A lone tyrosine sits on a strand at one side of this site, in a patch otherwise rich in glutamines and charged side chains. The target is an HTH arsR-type domain-containing protein from Candidatus Woesearchaeota, possibly just one domain of it, and the binder is a 114-residue nanobody (VHH). All structures and binding effects here are computed, and none is measured.

Target sequence: MQMSAKQTPKQTLASARHSPRMLAAFYKALGDEQRLAILRQLAQQGEQCICDIAHSLGRDQSVAYRHIRMLEAAGLVLTRKDGPYLLCRIAPGAKKHLEEPPCLKASRRR

Starting nanobody: DVQLQESGGGLVQAGGSLRLSCAASGSISDLRSVGWWRQAPGKEREFVARILDSGDTFLADSVKGRFTISIDSAENTLALQMNRLKPEDTAVYYCFASRSDQYWGQGTQVTVSS

The two are predicted to dock like this:
Amino acid sequence: MQMSAKQTPKQTLASARHSPRMLAAFYKALGDEQRLAILRQLAQQGEQCICDIAHSLGRDQSVAYRHIRMLEAAGLVLTRKDGPYLLCRIAPGAKKHLEEPPCLKASRRR
Amino acid sequence: DVQLQESGGGLVQAGGSLRLSCAASGSISDLRSVGWWRQAPGKEREFVARILDSGDTFLADSVKGRFTISIDSAENTLALQMNRLKPEDTAVYYCFASRSDQYWGQGTQVTVSS
């Protein structure tokens, strides 16, 4: 039966744009101290090459690259090539995920 | 290679202003980015401000609204205008530049007295 249950696009778990599975993968990409540090650095300092990110982490470039690929796949980082360098910048709107969760912020103080 | 030399540091009272300059031996236009870092005694060096070759600027949250970074293309210098200085801004300020490698100046002391 064809439903007129074109119910209002009630914002369900699988909101208009994202399924629960996609949301879980997104938060998994955020759930790493080094990846959060990369995002904070890019948000504050702007576009950087993989080499700068590796230096900041104290890791080799292959480790930094793997983190960047995970962040890029989650839509949190954008990359572009400039000659031999891979440049990384924080994606639009990703900065909001670096703020303290509202529940933690509210319990801290007013 | 690029050699960087800072100037303009000194002693200033809280609420005052200073302007730091950084002279570069090569053309600043050939660099991917130029900027300023600072290091207070006993602390790690921290980011202050940066200009990319695109012209985009970035400042640390602790200095936004108070510091301005700029390039004087005619003089081939990088500047940091520091207003409403606080004792917490006391540090050695380093000019840095990036291309394929990072280049650092020797630093200039800024001391903000209360």
């Amino acid at each position: 039966m064809q439903m007129s249950a074109k119910q209002t696009p009630k914002q369900t778990l699988a909101s208009a744009r994202h399924s629960p599975r996609m949301l879980a993968a997104f938060y998994k990409a955020l759930g790493d101290e080094q990846r959060l540090a990369i995002l904070r650095q890019l948000a504050q300092q702007g576009e950087q090459c993989i080499c700068d990110i590796a230096h900041s982490l104290g890791r080799d470039q292959s480790v930094a690259y793997r983190h960047i690929r995970m962040l890029e796949a989650a839509g949190l980082v954008l990359t572009r090539k400039d000659g031999p360098y891979l440049l990384c910048r924080i994606a639009p709107g990703a900065k909001k995920h670096l703020e303290e969760p509202p529940c933690l912020k509210a319990s801290r103080r007013r | 290679d690029v050699q960087l030399q800072e100037s303009g540091g000194g002693l200033v009272q809280a609420g005052g202003s200073l302007r730091l300059s950084c002279a570069a031996s090569g053309s600043i236009s050939d660099l991917r980015s130029v900027g300023w870092w600072r290091q207070a005694p006993g602390k790690e060096r921290e980011f202050v401000a940066r200009i990319l070759d695109s012209g985009d600027t970035f400042l640390a949250d602790s200095v936004k609204g108070r510091f301005t970074i700029s390039i004087d293309s005619a003089e081939n210098t990088l500047a940091l205008q520091m207003n409403r200085l606080k004792p917490e801004d006391t540090a050695v300020y380093y000019c840095f530049a990036s291309r394929s490698d990072q280049y650092w100046g020797q630093g200039t002391q800024v001391t903000v007295s209360s």

Residues are numbered sequentially along each chain, without an antibody scheme. In the starting model, the binder's R32 in CDR1 forms a salt bridge with target D82 and rests against the tyrosine, Y85. In CDR2, R50 hydrogen-bonds to the backbone of target Q45 and E47, and F58 lies against target Q45 and G46. The binder's framework adds W37 against target Q45, and F47 against target Q44 and Q45. Every change below is made in the binder, and each variant is built on and compared with the best design so far.

F58->L + L59->V, both in CDR2, is predicted to diminish binding. The variant cannot be placed confidently on the target, so its new contacts are unknown. Leucine lacks the flat ring that F58 lays against target Q45 and G46, while L59 only grazes target Q44. Losing the ring is a plausible cause, though the changes are not separated.

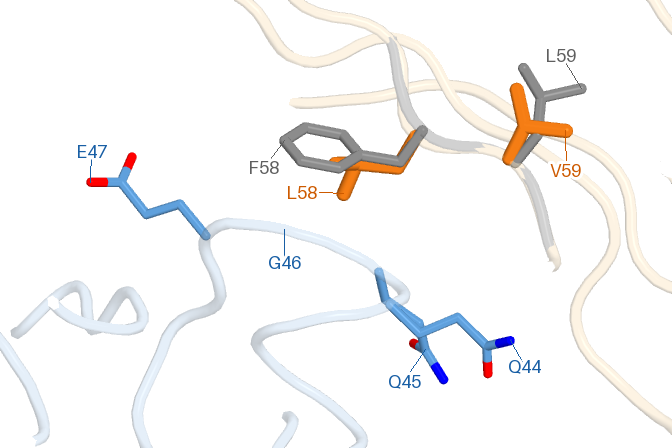
F58->L + L59->V laid onto the earlier pose near target Q44, Q45, G46 and E47, with old side chains gray, new ones orange and target residues blue. These views use one predicted model apiece and draw its polar contacts as dashes; a bond that most other predictions lack is treated as absent in the text.

For L59->Y + S98->G, the predicted effect is negative. The binder's L59 just reaches target Q44, and S98 in CDR3 just reaches target D52. Tyrosine adds bulk and glycine removes a hydroxyl, but no reliable pose emerges, and such faint original contacts do not explain the loss.

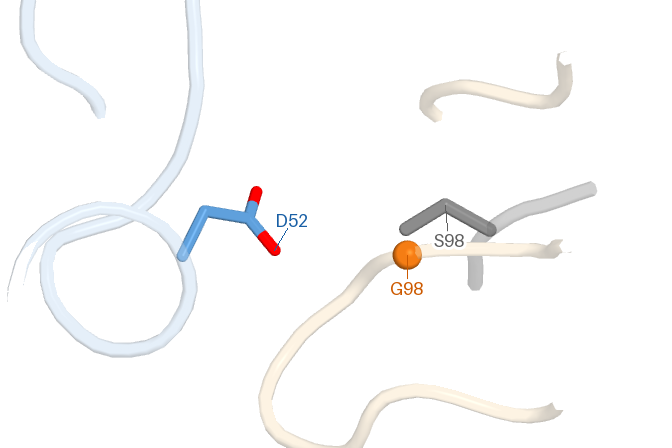
S98->G beside target D52.

With R32->H + R50->M, predicted affinity decreases, and the model settles on no clear arrangement. Histidine is shorter than arginine and mostly neutral, a poor substitute in the salt bridge to target D82. Methionine has no side-chain donor for the backbone of target Q45 and E47. Either loss could matter.

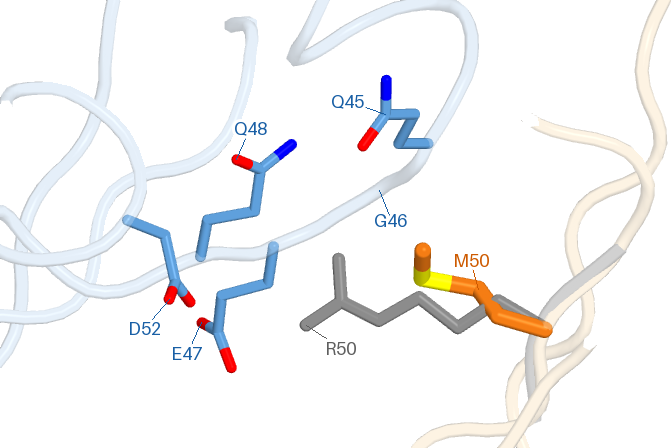
R50->M laid onto the earlier pose near target Q45, G46, E47, Q48 and D52.

R50->I + L59->F is predicted to be deleterious. The pose is uncertain, but isoleucine cannot make the side-chain hydrogen bonds that R50 offers the target's Q45 and E47 backbone. A larger phenylalanine at the marginal position 59 may also contribute.

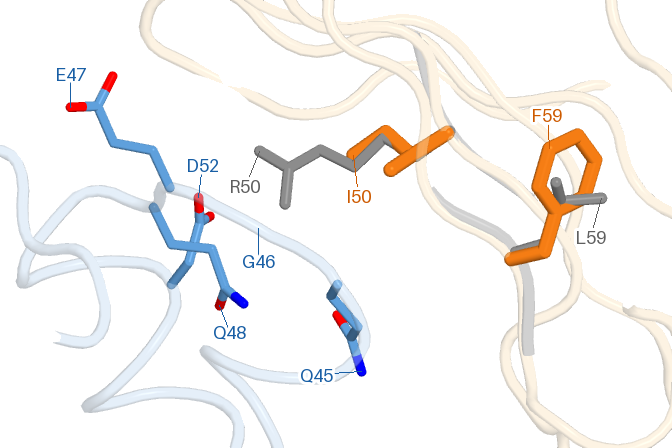
R50->I + L59->F laid onto the earlier pose near target Q45, E47 and Q48.

Predicted binding is reduced by R32->Y alone. The change gives up the charge that pairs with target D82, and no dependable pose shows whether the ring takes over the contact with target Y85. In this background, tyrosine apparently does not make up for the arginine.

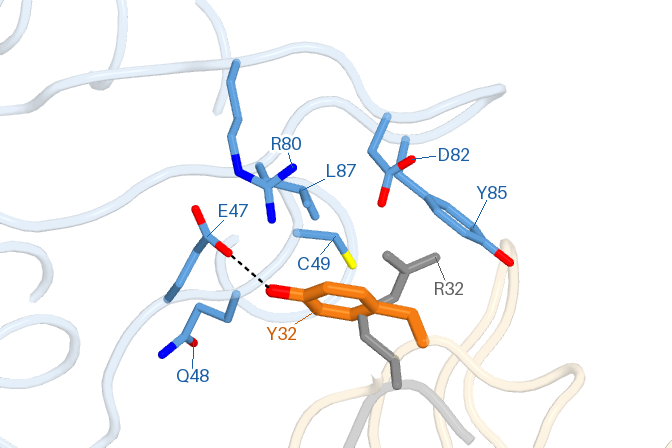
R32->Y among target Q48, C49, D82, Y85 and L87.

F58->Q has a negative predicted effect, with the binder's placement left unresolved. A flexible polar amide replaces the ring that covers target Q45 and G46. Glycine leaves the backbone exposed, and a flat side chain can lie close against it, which may be why phenylalanine does better here.

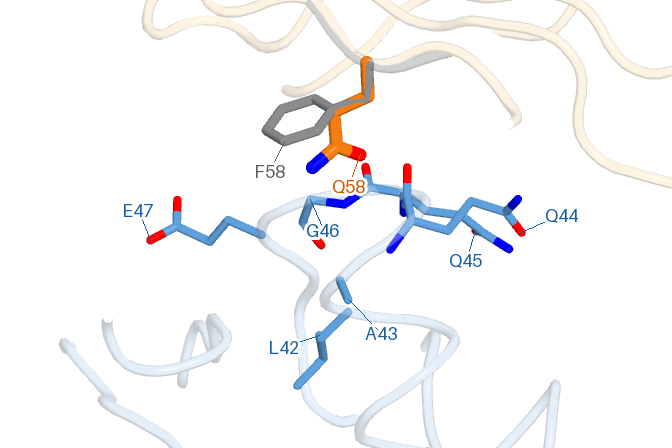
F58->Q laid onto the earlier pose near target Q44, Q45, G46 and E47.

Predicted affinity decreases with L52->Q + F58->K. The binder's L52, in CDR2, only brushes target E47, whereas F58 makes firmer contact with target Q45 and G46. Lysine might in principle pair with the nearby glutamate, but there is no trustworthy pose to support that. The result is consistent with a cost for removing the ring.

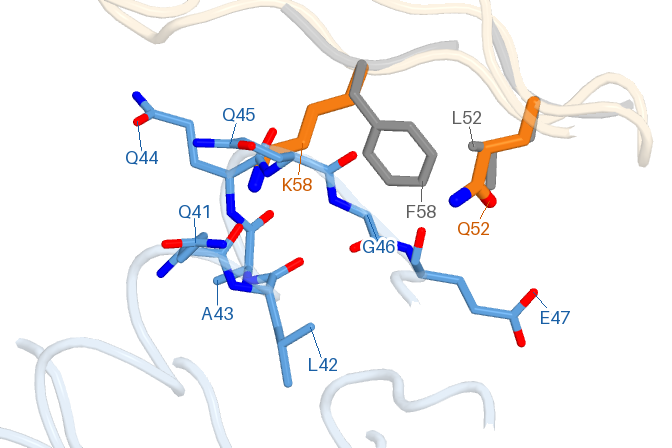
L52->Q + F58->K laid onto the earlier pose near target Q44, Q45, G46 and E47.

R50->L + L59->I is predicted to diminish binding, and the complex is again poorly defined. Swapping leucine for isoleucine next to target Q44 is conservative. Leucine at 50, however, removes the donor for the target's Q45 and E47 backbone, making it the likelier cause.

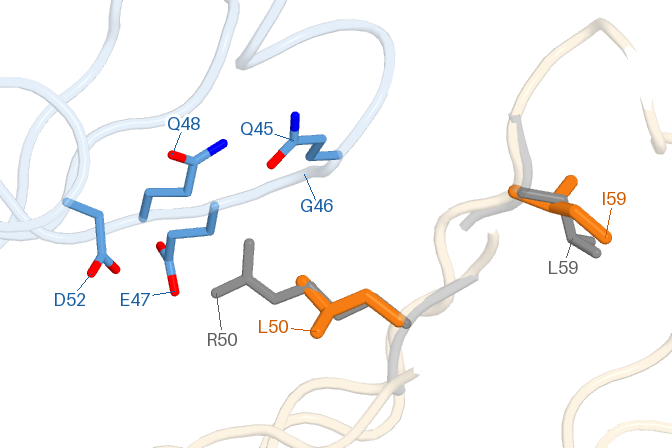
R50->L + L59->I laid onto the earlier pose near target Q45, E47 and Q48.

For R32->K + F58->I, predicted binding is reduced. Lysine keeps the charge facing target D82 but has less reach, and branched isoleucine offers no flat face to target Q45 and G46. No convincing pose is found, and the effects cannot be told apart. The starting sequence is still the best design so far.

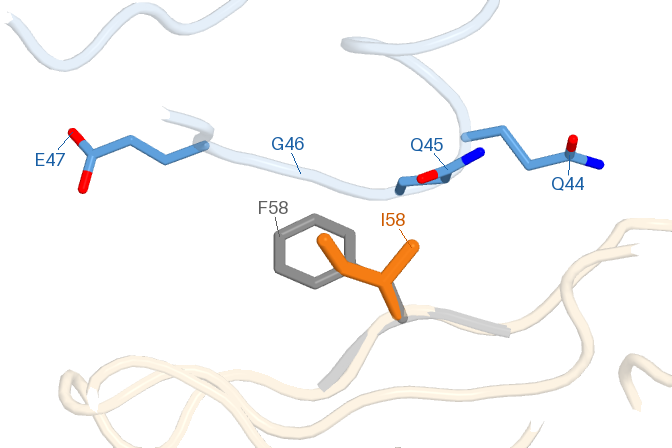
F58->I laid onto the earlier pose near target Q44, Q45, G46 and E47.

D53->R, in CDR2, is predicted to boost binding. Neither the aspartate nor the arginine holds a steady contact with the target, so direct contacts do not explain the gain. Reversing the charge may suit a site containing the acidic E47, D52 and D82. The change is carried forward.

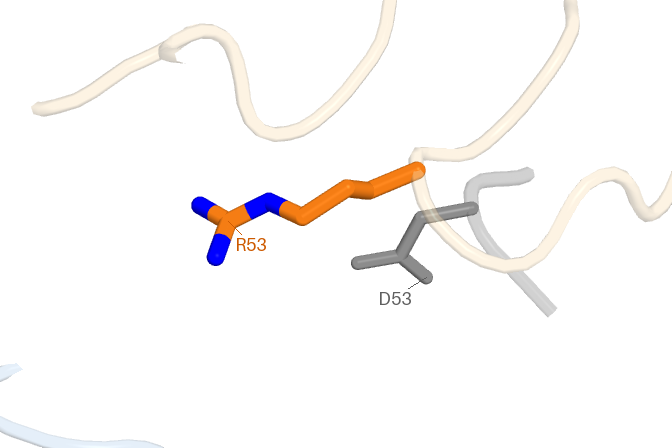
D53->R, with no target residue close enough to be drawn.

S98->D + Q102->E is predicted to be strongly deleterious. In the best design so far, the CDR3 residues S98 and Q102 both hydrogen-bond to target D52, and Q102 also bonds to and lies against target H55. The variant has no credible pose. Both changes replace a hydrogen-bond donor with a carboxylate next to the target's own, so repulsion is a likely explanation.

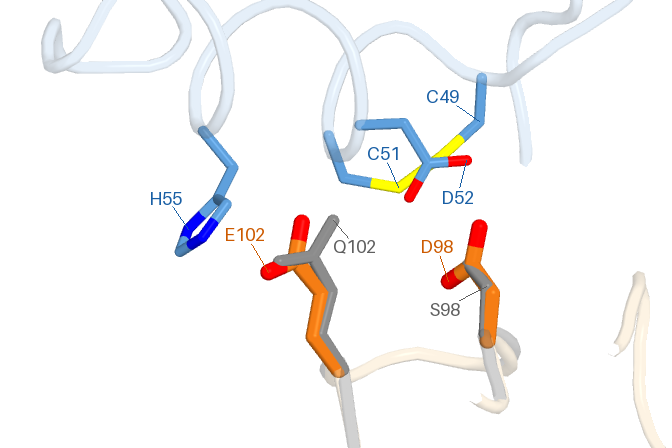
S98->D + Q102->E laid onto the earlier pose near target C49, C51, D52 and H55.

With R99->G + Q102->H, both in CDR3, predicted binding is improved. The binder's R99 only skims target C51 and Y85, and glycine retains a faint contact with Y85. H102 keeps the hydrogen bond to target D52 and still leans on H55, although the hydrogen bond to H55 is gone. Shedding a long, little-used side chain may help, as may the more rigid histidine, but the contacts do not settle it. Both changes are kept.

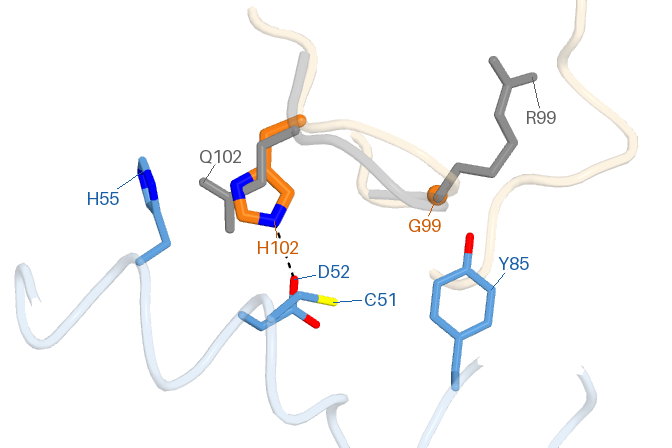
R99->G + Q102->H near target C51, D52, H55 and Y85.

Predicted affinity increases sharply with R32->Y + R50->K. By this stage the binder's R32 is modelled against target C49 and Y85, with its salt bridge going to D52 instead of D82. Y32 nestles among target Q48, C49, D52, Y85 and L87, and hydrogen-bonds to D52 and the backbone of C49. K50 preserves the bonds to the target's Q45 and E47 backbone.

Elsewhere, the binder's R53 gains a salt bridge with target D82, and D30 gains a backbone hydrogen bond with target Y85. Less favorably, binder D56 comes close to the like-charged target E47, and F58 loses contact with target Q45. R32->Y alone lowered predicted binding in the starting design, so its value seems to depend on K50, the changes already kept, or both. One possibility is that R53 now supplies the charge for target D82. This variant becomes the best design so far.

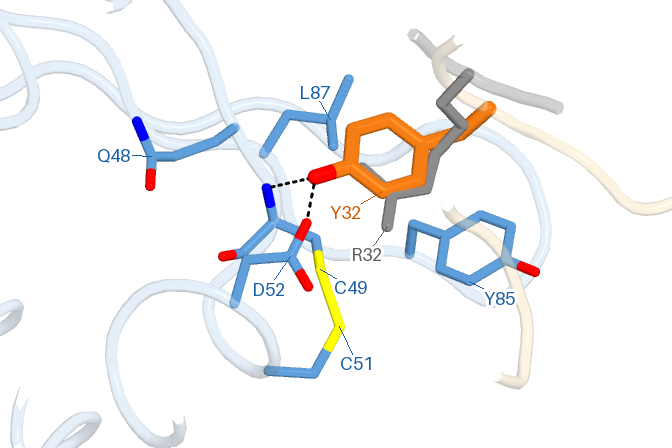
R32->Y among target Q48, C49, C51, D52, Y85 and L87.

The predicted effect of K50->Y + F58->Y is strongly negative, and no well-defined complex results. Tyrosine at 50 puts a rigid, neutral ring where a flexible cation reaches the target's Q45 and E47 backbone. At 58 it adds a hydroxyl to a ring now lying against target G46 and E47. Crowding along this loop is possible, but neither change can be singled out.

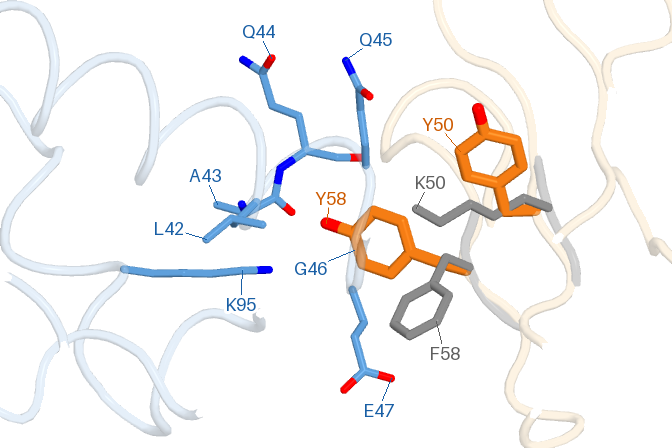
K50->Y + F58->Y laid onto the earlier pose near target Q44, Q45, G46 and E47.

S54->K + S100->G is predicted to diminish binding. In CDR2, S54 hardly reaches target R80, whereas K54 contacts target D82 and forms a salt bridge with it. Binder D56 also gains a salt bridge, to target R80. In CDR3, however, G100 loses the backbone hydrogen bond that S100 makes with target Y85 and only grazes C51. Binder D30 loses its bond to Y85 too, and Y32 lets go of target D52. The new ion pairs apparently do not repay these losses.

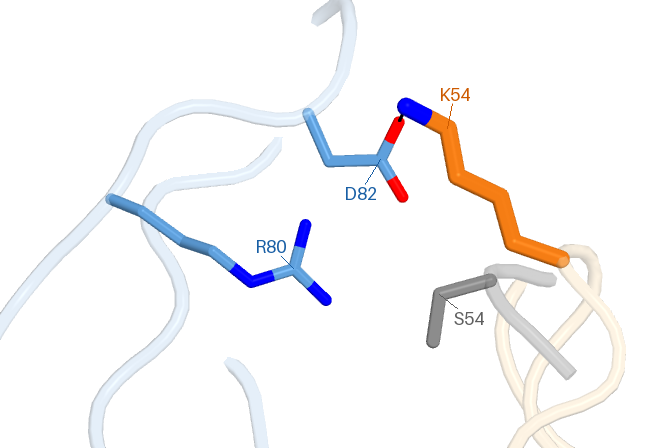
S54->K near target R80 and D82.

Y32->F causes a large decrease in predicted affinity. The ring still touches target C49, Y85 and L87 and picks up C51, but it loses the hydrogen bonds to D52 and the C49 backbone, along with its packing against Q48 and D52. Only the hydroxyl is removed, so this is the clearest evidence that the pocket favors a polar tip on the ring in this background.

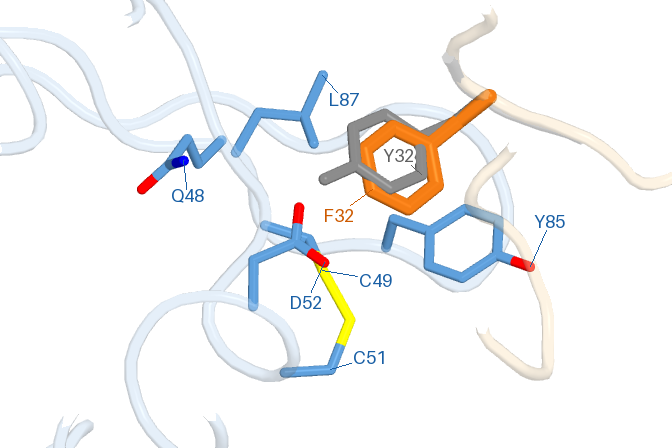
Y32->F among target Q48, C49, C51, D52, Y85 and L87.

For D30->I + S98->K, predicted binding is reduced. I30, in CDR1, keeps the backbone hydrogen bond with target Y85. K98 replaces serine's hydrogen bond to target D52 with a salt bridge and close contact, while binder Y32 no longer lies against D52. The long lysine may compete with the tyrosine for room, though a cost from I30 is not excluded.

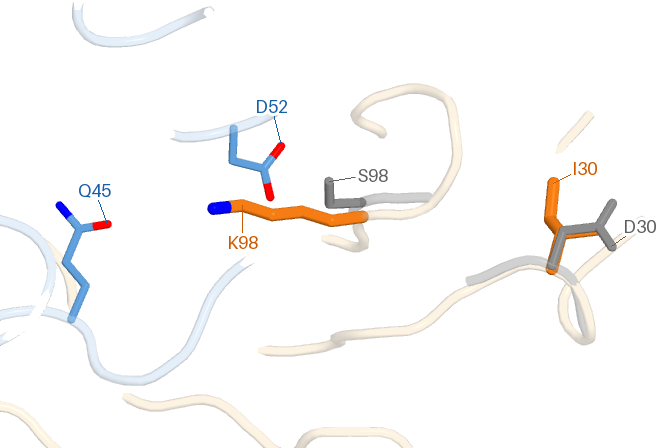
D30->I + S98->K, shown with target Q45 and D52.

D30->G + R53->F is predicted to be highly deleterious. G30 retains the backbone bond with target Y85, but F53 makes no lasting contact, forfeiting arginine's salt bridge to target D82 and its hydrogen bond to that residue's backbone. Binder Y32 also loses its packing against target D52. The missing arginine is the more evident cause, although glycine could loosen CDR1 as well.

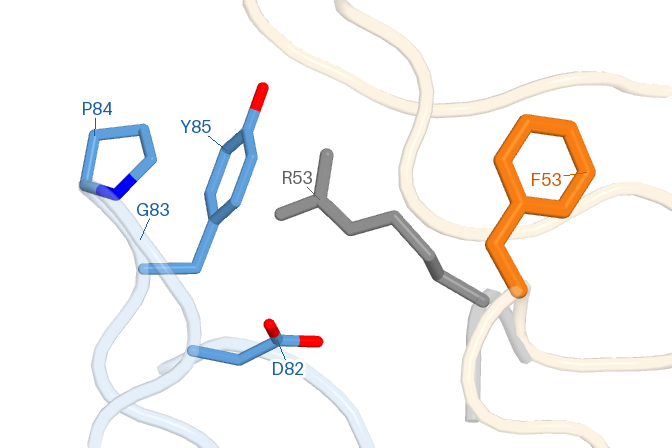
R53->F near target D82, G83, P84 and Y85.

The best design overall carries R32->Y + R50->K + D53->R + R99->G + Q102->H. Its predicted binding is greatly improved over the start, and its modelled interface is moderately confident.

Final nanobody: DVQLQESGGGLVQAGGSLRLSCAASGSISDLYSVGWWRQAPGKEREFVAKILRSGDTFLADSVKGRFTISIDSAENTLALQMNRLKPEDTAVYYCFASGSDHYWGQGTQVTVSS

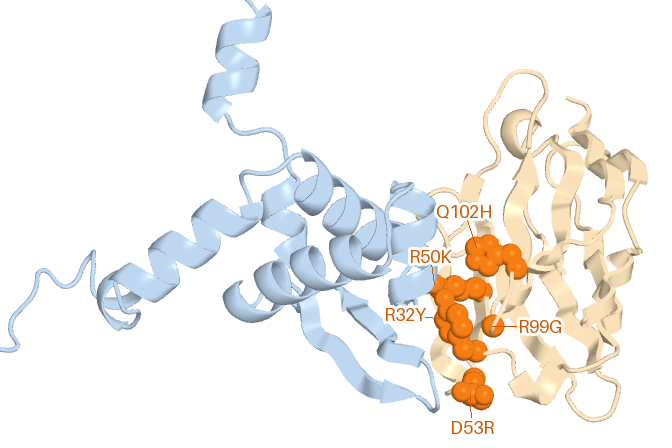
The whole final complex, with the target pale blue, the binder pale orange and side chains that differ from the start as orange spheres.

The predictions favor a tyrosine at binder position 32, with its ring against target C49, Y85 and L87 and its hydroxyl available to D52 and the C49 backbone. That preference appears alongside K50, R53 and the altered CDR3, and is absent in the starting design. Position 50 favors a long, positive donor, lysine or arginine, for the target's Q45 and E47 backbone, and position 53 favors arginine facing target D82. Neutral donors such as S98 and H102 suit target D52. Phenylalanine at 58 covers target G46 and E47, binder positions 30 and 100 make backbone bonds with target Y85, and the framework's W37 and F47, never varied, lie against the Q44 and Q45 region.

The predictions argue against acidic side chains facing target D52, removing the hydroxyl from Y32, hydrophobic or aromatic residues at 50, and replacing F58, although much of this evidence comes from paired changes. They also give no support to extra salt bridges gained at the expense of contacts around Y32. Binder D56 and K64 remain near like charges, target E47 and K95 respectively, and whether relieving those would help is untested.